# Tuning an antibody Fv against Dscam2

The target is Down syndrome cell adhesion molecule-like protein Dscam2, from Araneoidea.

Target sequence: MSSIGITLFNFILTFYLTGTCDINRKDARGPVFRMEPPSRVEFSNNSGSELRCSADGYPQPRLTWLTREGTPARDVPGLRYTRSDGTLVFSPFPRSEYRQDIHDAVYQCSASNPAGTILSREVHVRGGMDFIC

Starting Fv, numbered sequentially along each chain: VH: QVQLVQSGAELKKPGASVKLSCKASGYTSKYQDISWVKQATGQGLEWIGEILLYSGKAYYNEKFKGRATLTADKSTSTAYMELRSLRSEDSAVYFCARINIHGELDIWGTGTTVTVSS VL: DIQMTQSPSSLSASVGDRVTITCKASDHINNYLAWYQQKPGQAPRLLISGANYLQTGVPSRFSGSGTGKDYTLTISSLQPEDFATYYCQQDKRLPYTFGGGTKVEIK

A model of the two together, with the target as the first chain:
């Protein structure tokens, strides 16, 4: 019996043993980044900045910004927030409100759907450190 | 799969302290956050705080800050919650839960019942 | 803090009914919303994340919708195992806050 015959038999047997196919797995395409932010982002406390991230896949991937510790980058009023399009925004801020864990930190964008999860390049953020005119 | 195994039921008098444990098994990531949630009998859910197991960094709901202390032992993947100066309204089931990368509580322990009575 | 107002607080329904539960946030949470199911004597179970992402192993009769401040959990055809209390929760910013819950009872 040829190797082709054995492969076809195993495919048929597997289908019978598992019953119906999982439509979500059958139709899913894993995430692929369309846009990742640069690996380094620097900004003044007067300007703020944005980190943009987008991904393609089916179903449409869900975007989540993560800190280096792997936690979601939750909103901090007046300093950092996530826009509805998935952009991570650093607001302009007074120097007295500088926080190292926000403004001198590493971030990653994650993109997830049922087919998998991918992580962007690490983004090293430095805000509020440069007053060069 | 990850399971969260919680310590057993506690019976305490008013003014005492209690220390509850929550052990994560079957999964050992250094990026693991554990939340604590209170549910009094017949009541809704209330977030107490969270702790990062690897760093020991904790965040608190202001309602519980000053009475609750969250700690972690990363060598055993165990989170602890200590609640001091217990009152009758602290009688509740206390859950620990894992926070996923999206910020949701995707794996829950079975809860620890704390009863505070004279 | 972001307050979560959930309605109704309870409802009675029959097997096969369509059930709708609503949740309103006091500030825009832009789909940073989860739905949980809790049966008596059990821990909550995550059903829906990100307002409309069905969790693995959750039946397709459950769905979530909404944007901004206003969100809905729908059960298209209620089954006997769906009689439970349902909670919404925002994860936009700390502290996490939950809705007051909706108890779904058998008629």
């Amino acid at each position: 019996m040829s190797s082709i015959g054995i492969t076809l038999f195993n495919f048929i047997l597997t289908f019978y043993l598992t019953g119906t196919c999982d439509i979500n797995r059958k139709d899913a395409r894993g995430p692929v980044f369309r846009m990742e932010p640069p690996s380094r982002v620097e900004f003044s406390n007067n300007s703020g900045s944005e980190l943009r991230c987008s991904a393609d896949g089916y179903p449409q991937p869900r975007l989540t910004w993560l800190t280096r510790e792997g936690t979601p980058a939750r909103d901090v009023p007046g300093l950092r927030y996530t826009r509805s399009d998935g952009t991570l925004v650093f607001s302009p801020f007074p120097r007295s409100e500088y926080r190292q864990d926000i403004h001198d930190a590493v971030y990653q964008c994650s993109a997830s759907n049922p087919a998998g999860t991918i992580l962007s390049r690490e983004v090293h953020v430095r805000g509020g450190m440069d007053f060069i005119c | 799969q990850v399971q969260l195994v919680q310590s057993g039921a506690e019976l305490k008098k008013p003014g005492a302290s209690v220390k509850l444990s929550c052990k994560a098994s079957g999964y050992t990531s250094k990026y693991q956050d554990i939340s604590w949630v209170k549910q009094a009998t017949g009541q809704g859910l209330e977030w107490i705080g969270e702790i990062l197991l690897y760093s020991g960094k904790a965040y608190y709901n202001e309602k519980f800050k000053g009475r609750a202390t969250l700690t972690a032992d990363k060598s055993t993947s165990t989170a602890y919650m200590e609640l001091r100066s217990l009152r009758s309204e602290d009688s509740a089931v206390y859950f620990c839960a894992r926070i996923n990368i999206h910020g949701e509580l995707d794996i829950w322990g079975t809860g620890t019942t704390v009863t505070v009575s004279s | 803090d972001i307050q979560m107002t959930q309605s109704p607080s309870s409802l009675s329904a029959s097997v096969g009914d369509r059930v709708t539960i609503t949740c309103k946030a006091s500030d825009h949470i832009n789909n940073y919303l989860a739905w949980y199911q809790q049966k008596p004597g059990q821990a909550p179970r995550l059903l829906i994340s990100g307002a409309n992402y069905l969790q693995t192993g959750v039946p397709s009769r459950f769905s979530g919708s909404g944007t901004g401040k206003d969100y809905t959990l729908t059960i298209s055809s209620l089954q006997p195992e769906d009689f439970a209390t349902y909670y919404c929760q925002q994860d936009k910013r700390l502290p996490y806050t939950f809705g007051g819950g909706t108890k779904v009872e058998i008629k």

All structures and binding effects here are computed, not measured.

## Step 1

Problem: Heavy-chain Leu52 rests against target Glu69 and Thr71. True or false: the L52H variant is predicted to bind less tightly than the starting design.

Solution: False; it is predicted to bind more tightly and becomes the template, the best design so far. His52 keeps the Glu69 contact, while heavy-chain Asp33 gains a hydrogen bond to Thr71. Histidine may suit this polar patch better than leucine.

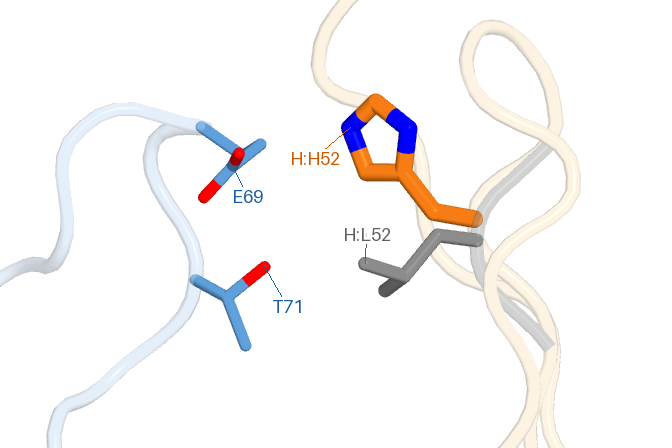
Heavy-chain L52H, with the old side chain gray, the new one orange, and target Glu69 and Thr71 blue. Throughout, dashed lines are the polar contacts of just the one model drawn; the discussion ignores those that don't recur across predictions.

## Step 2

Problem: Light-chain Lys92 meets target Asp75 through packing, a salt bridge and a backbone hydrogen bond, and also hydrogen-bonds to the backbone of target Thr82. Is the K92Y variant expected to bind less or more avidly than the template?

Solution: Far less avidly, by prediction, so the template stands. No reliable binding pose emerges, leaving no contacts to explain the drop.

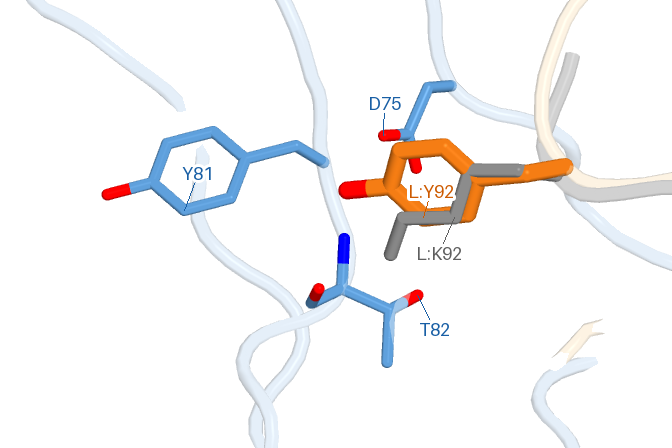
Light-chain K92Y laid onto the template's pose, with target Asp75, Tyr81 and Thr82.

## Step 3

Problem: Heavy-chain Asp33 touches and hydrogen-bonds to target Thr71. What happens to predicted binding with D33L?

Solution: It improves, and this variant becomes the template. Leu33 only grazes target Thr71, Pro72 and Arg74, but heavy-chain Ile99 now settles against Pro72. A nonpolar residue is probably easier to bury here than a carboxylate.

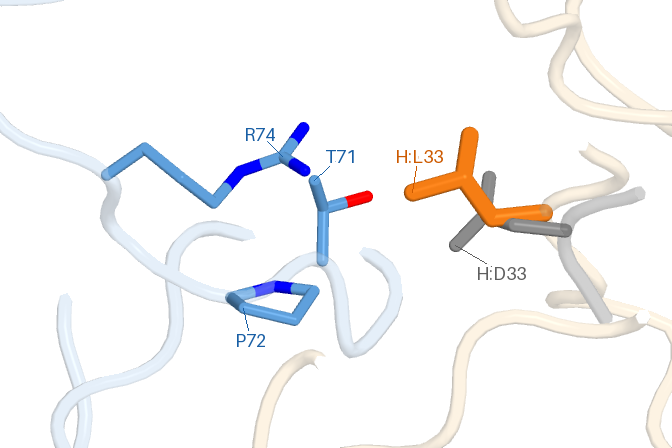
Heavy-chain D33L with target Thr71, Pro72 and Arg74.

## Step 4

Problem: Heavy-chain Tyr31 contacts target Glu69. Heavy-chain Glu104 forms a salt bridge with target Arg62, which light-chain Tyr53 also touches. Say plainly whether heavy-chain Y31S+E104D with light-chain Y53E helps or harms modelled binding.

Solution: Neither, really, and the template stays. Ser31 has no stable contact and the shorter Asp104 scarcely reaches Arg62, but Glu53 forms a salt bridge to it. The new bridge may offset the losses.

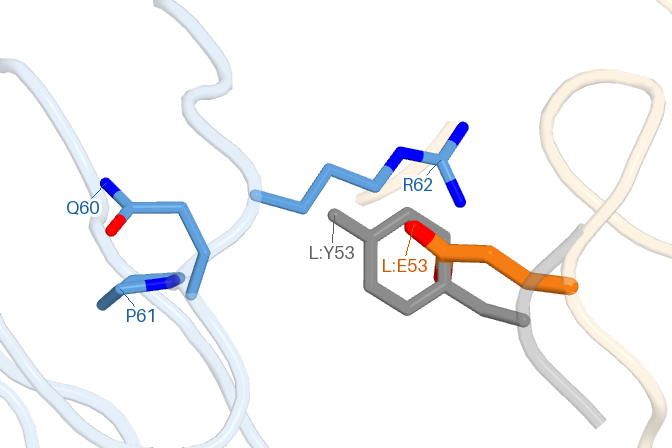
Light-chain Y53E with target Gln60, Pro61 and Arg62.

## Step 5

Problem: Heavy-chain Tyr31 contacts target Glu69, heavy-chain Leu33 grazes target Thr71, Pro72 and Arg74, and light-chain Leu94 lies against Arg74. Which way does predicted affinity move with heavy-chain Y31F+L33I and light-chain L94P?

Solution: Sharply downward, so the template is kept. Phe31 retains Glu69 and Ile33 meets Thr71, but Pro94 leaves Arg74 and only brushes target Asp75. Heavy-chain His52 loses its packing with Glu69, as does light-chain Arg93 with Asp75, and heavy-chain Lys57 nears the like-charged target Arg99. Proline may distort its loop, though no mutation is tested alone.

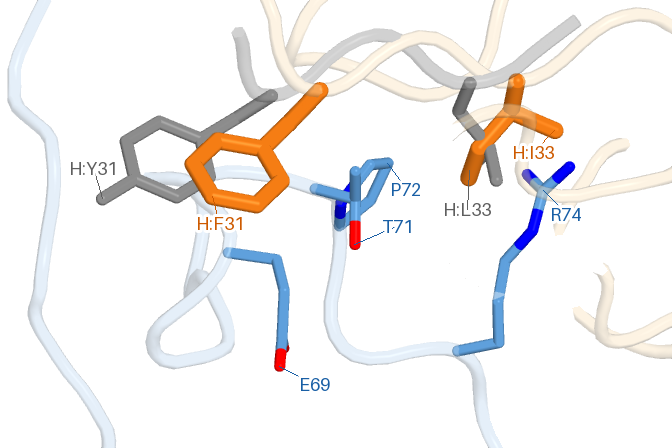
Heavy-chain Y31F+L33I with target Glu69, Thr71, Pro72 and Arg74.

## Step 6

Problem: In the template, which now carries heavy-chain Leu33, light-chain Lys92 still pairs with target Asp75 and hydrogen-bonds to target Thr82. True or false: K92Y is predicted to loosen binding here.

Solution: False; predicted binding is roughly equal, and the template stays. Tyr92 loses the salt bridge but keeps the Asp75 packing and both bonds to the target backbone. Light-chain Arg93 now bridges to Asp75, perhaps compensating. The contrast with step 2 suggests that a mutation's effect depends on its background.

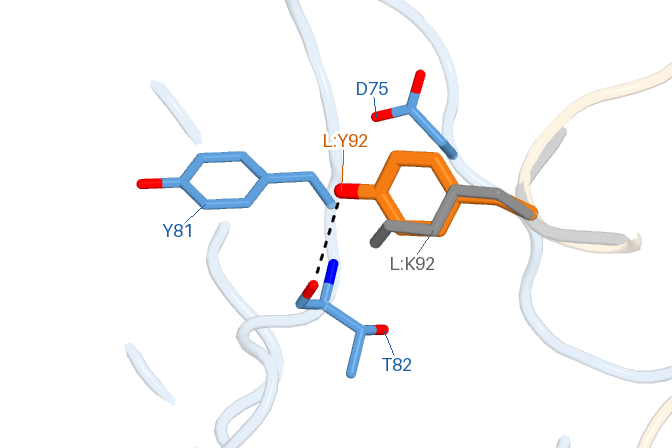
Light-chain K92Y with target Asp75, Tyr81 and Thr82.

## Step 7

Problem: Heavy-chain Ile99 sits against target Pro72. Is the I99P variant expected to bind less or more avidly than the template?

Solution: Less avidly, by prediction, and it is dropped. Pro99 makes no lasting target contact. Lost packing and a constrained loop backbone could both contribute.

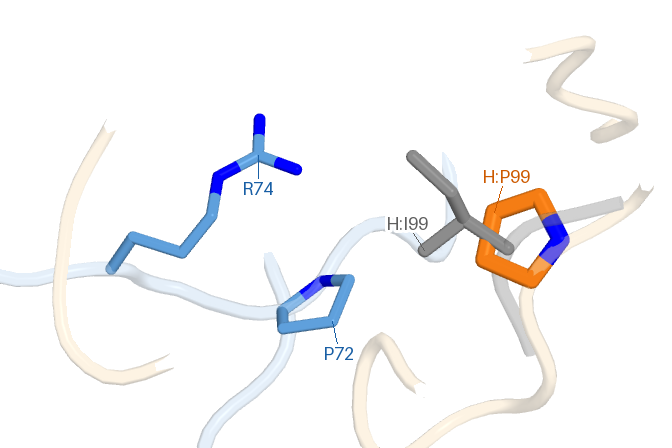
Heavy-chain I99P with target Pro72 and Arg74.

## Step 8

Problem: Heavy-chain His102 touches target Arg62 and hydrogen-bonds to target Thr64. Light-chain Tyr53 and Leu94 contact target Arg62 and Arg74, respectively. What happens with heavy-chain H102Y and light-chain Y53E+L94I?

Solution: Predicted binding weakens, so the template stands. Tyr102 lies against Arg62 and Thr64 and hydrogen-bonds to target Ser112, while Ile94 keeps Arg74. Glu53 hardly reaches Arg62 this time. Losing its ring without gaining a salt bridge may be costly, but the three effects cannot be separated.

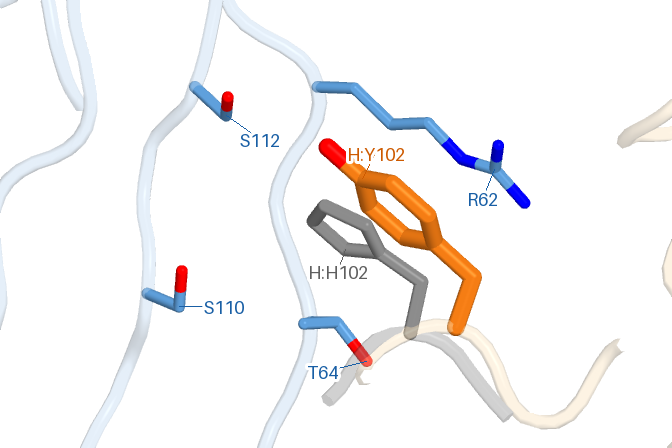
Heavy-chain H102Y with target Arg62, Thr64, Ser110 and Ser112.

## Step 9

Problem: Heavy-chain Asn100 only brushes target Pro72. Does N100G help or harm computed binding?

Solution: Neither, and the template is unchanged. Gly100 is just as marginal, while heavy-chain His102 picks up target Ser112. The asparagine side chain seems to contribute little.

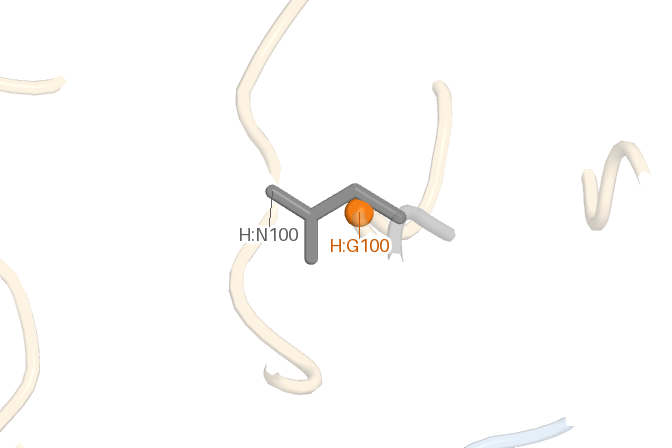
Heavy-chain N100G, with no target residue close enough to draw.

## Step 10

Problem: Heavy-chain Ile99 contacts target Pro72, heavy-chain His102 meets target Arg62 and Thr64, and light-chain Lys92 engages target Asp75 and Thr82. Which way does predicted affinity move with heavy-chain I99V+H102A and light-chain K92F?

Solution: Upward, and all three mutations enter the template. Val99 skims target Pro72 and Arg74, Ala102 fits against Thr64, and Phe92 keeps the packing and backbone bond with Asp75. Light-chain Asn30, Asn31 and Tyr53 gain contacts with target Thr82, Ser84 and Pro61, respectively, while light-chain Ser49 loses its bond to Arg62. The smaller heavy-chain residues may let the light chain settle closer, though no single mutation can take the credit.

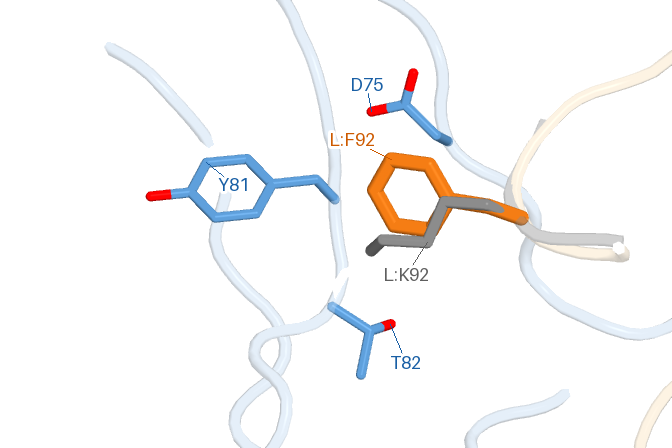
Light-chain K92F with target Asp75, Tyr81 and Thr82.

## Step 11

Problem: Heavy-chain Glu50 forms a salt bridge with target Arg74. True or false: the E50L variant is predicted to bind less tightly than the template.

Solution: True; predicted binding is far weaker, and the template stays. The variant cannot be placed reliably on the target. Leucine has no charge to offer Arg74, which suggests that this bridge is an anchor.

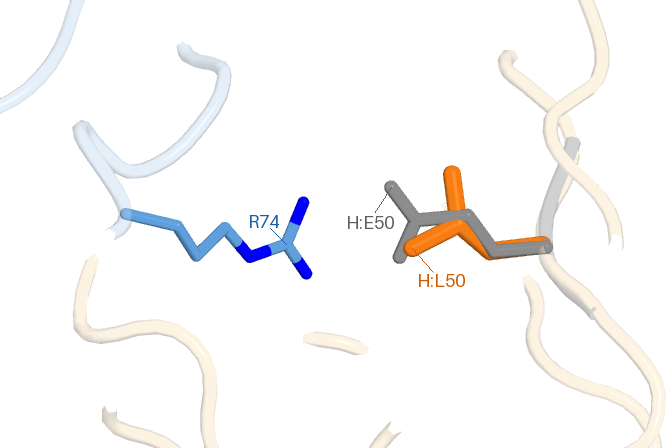
Heavy-chain E50L laid onto the template's pose, with target Arg74.

## Step 12

Problem: Heavy-chain Ala102 contacts target Thr64, light-chain Asn31 contacts target Ser84, and light-chain Gly50 grazes target Arg62. Is binding expected to be less or more avid with heavy-chain A102S and light-chain N31D+G50F?

Solution: Much less avid, by prediction, and the template is kept. No dependable pose results. Phenylalanine may crowd the space beside Arg62, but the other mutations could also be responsible.

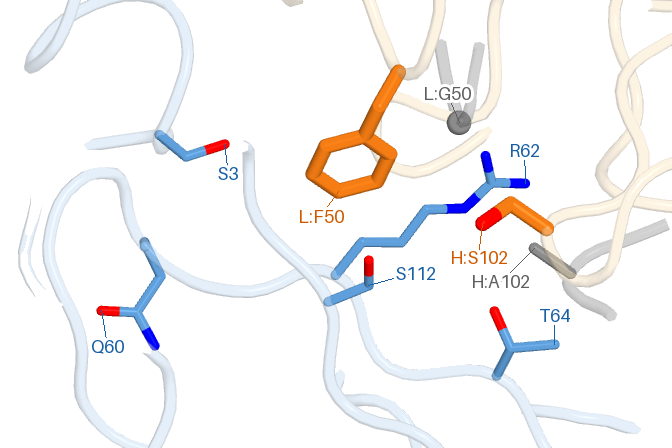
Heavy-chain A102S and light-chain G50F with target Gln60, Arg62, Thr64 and Ser112.

## Step 13

Problem: Light-chain Tyr32 leans on target Thr82. What happens to binding if we go with Y32E?

Solution: It is predicted to get much weaker, so the template stands. Glu32 forms a salt bridge with target Arg62 and light-chain Ser49 regains its bond there, but the Thr82 packing goes and light-chain Tyr53 loses target Pro61. The charge pair apparently cannot replace the ring's fit.

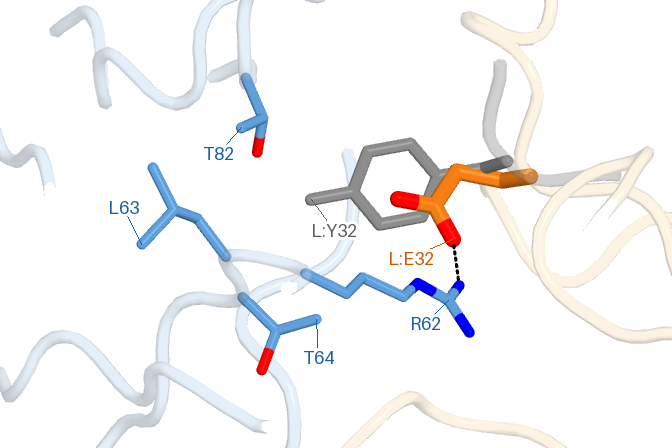
Light-chain Y32E with target Arg62, Leu63, Thr64 and Thr82.

## Step 14

Problem: Heavy-chain Tyr31 and Leu33 touch target Glu69 and Thr71, respectively, and light-chain Phe92 holds target Asp75. Does heavy-chain Y31H+L33D with light-chain F92Y help or harm modelled binding?

Solution: It harms it greatly, and the template stays. No trustworthy pose is found. Heavy-chain Asp33 and light-chain Tyr92 also occur together in step 2, so that pairing may be unfavorable, although His31 could contribute.

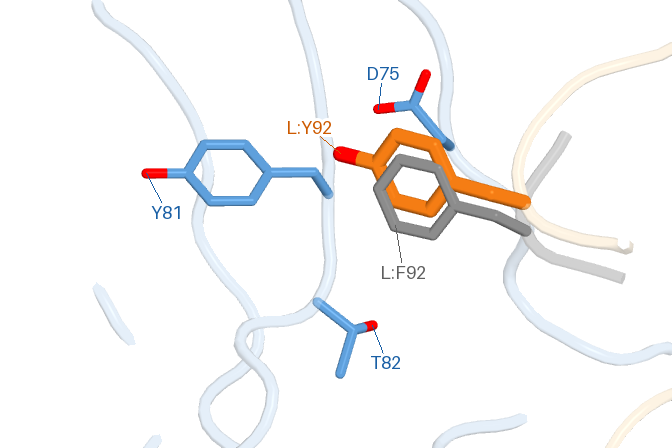
Light-chain F92Y laid onto the template's pose, with target Asp75, Tyr81 and Thr82.

## Step 15

Problem: Heavy-chain Ala102 contacts target Thr64, light-chain Gly50 grazes target Arg62, and light-chain Tyr53 covers target Pro61 and Arg62. Which way does predicted affinity move with heavy-chain A102G and light-chain G50L+Y53T?

Solution: Steeply downward, leaving the template in place. The complex is too uncertain to assign contacts. Added bulk at light-chain position 50, as in step 12, and loss of the Tyr53 ring are both plausible causes.

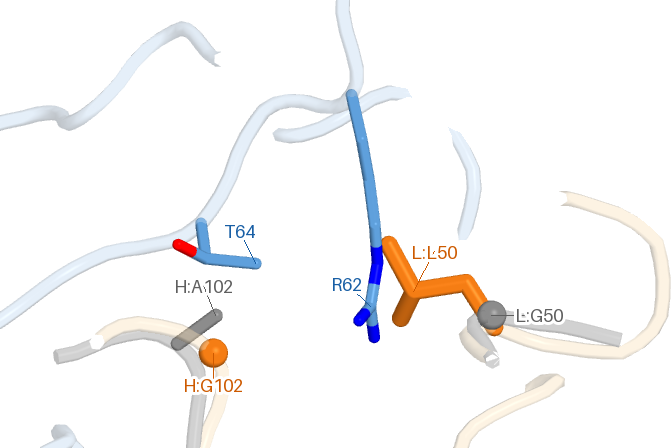
Heavy-chain A102G and light-chain G50L laid onto the template's pose, with target Arg62 and Thr64.

## Step 16

Problem: Light-chain Tyr53 lies against target Pro61 and Arg62. True or false: the Y53N variant is predicted to bind less tightly than the template.

Solution: True, by a wide margin, and the template stays. No convincing pose emerges. Asparagine probably supplies neither tyrosine's broad packing nor the charge pairing of glutamate in step 4.

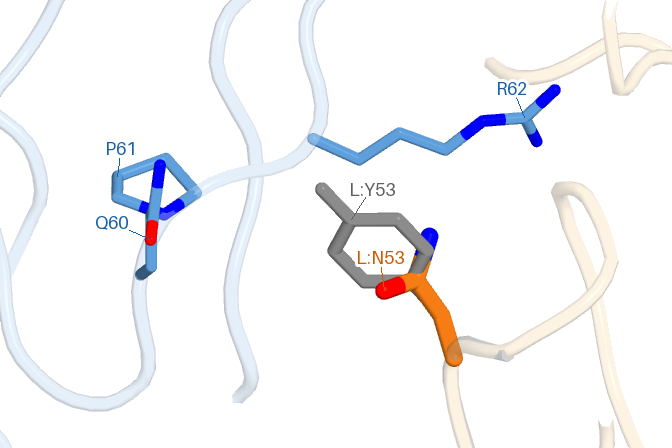
Light-chain Y53N laid onto the template's pose, with target Gln60, Pro61 and Arg62.

## What the target wants

The best design is the step 10 template, carrying heavy-chain D33L+L52H+I99V+H102A and light-chain K92F. It is predicted to bind far better than the starting Fv, with a confidently modelled interface.

Final sequence: VH: QVQLVQSGAELKKPGASVKLSCKASGYTSKYQLISWVKQATGQGLEWIGEIHLYSGKAYYNEKFKGRATLTADKSTSTAYMELRSLRSEDSAVYFCARVNIAGELDIWGTGTTVTVSS VL: DIQMTQSPSSLSASVGDRVTITCKASDHINNYLAWYQQKPGQAPRLLISGANYLQTGVPSRFSGSGTGKDYTLTISSLQPEDFATYYCQQDFRLPYTFGGGTKVEIK

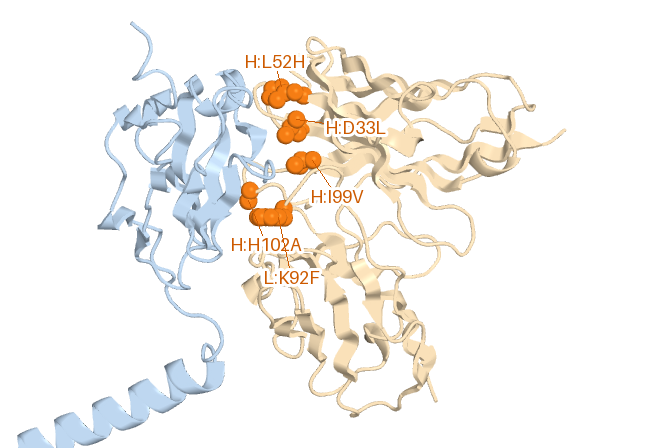
The final complex, with the target pale blue, the binder pale orange and the side chains that differ from the start as orange spheres.

The predictions favor an interface built around two target arginines. Arg74 takes an acid at heavy-chain position 50, supported by light-chain Leu94 and Tyr96. Arg62 pairs with heavy-chain Glu104 and rests against light-chain Tyr53. Along the target stretch from Glu69 to Pro72, the favored heavy-chain residues are histidine at 52, leucine at 33 and a branched nonpolar side chain at 99.

Light-chain Tyr32 is favored against target Thr82, while target Asp75 receives a backbone bond from light-chain position 92 and a salt bridge from light-chain Arg93. Light-chain Phe92 and the smaller heavy-chain Val99 and Ala102 are supported only as a set.

The predictions argue against removing the heavy-chain Glu50 charge, putting proline at heavy-chain position 99, or replacing light-chain Tyr32 with glutamate or Tyr53 with asparagine. Bulk at light-chain position 50 and proline at light-chain position 94 also look risky, though both appear only alongside other mutations.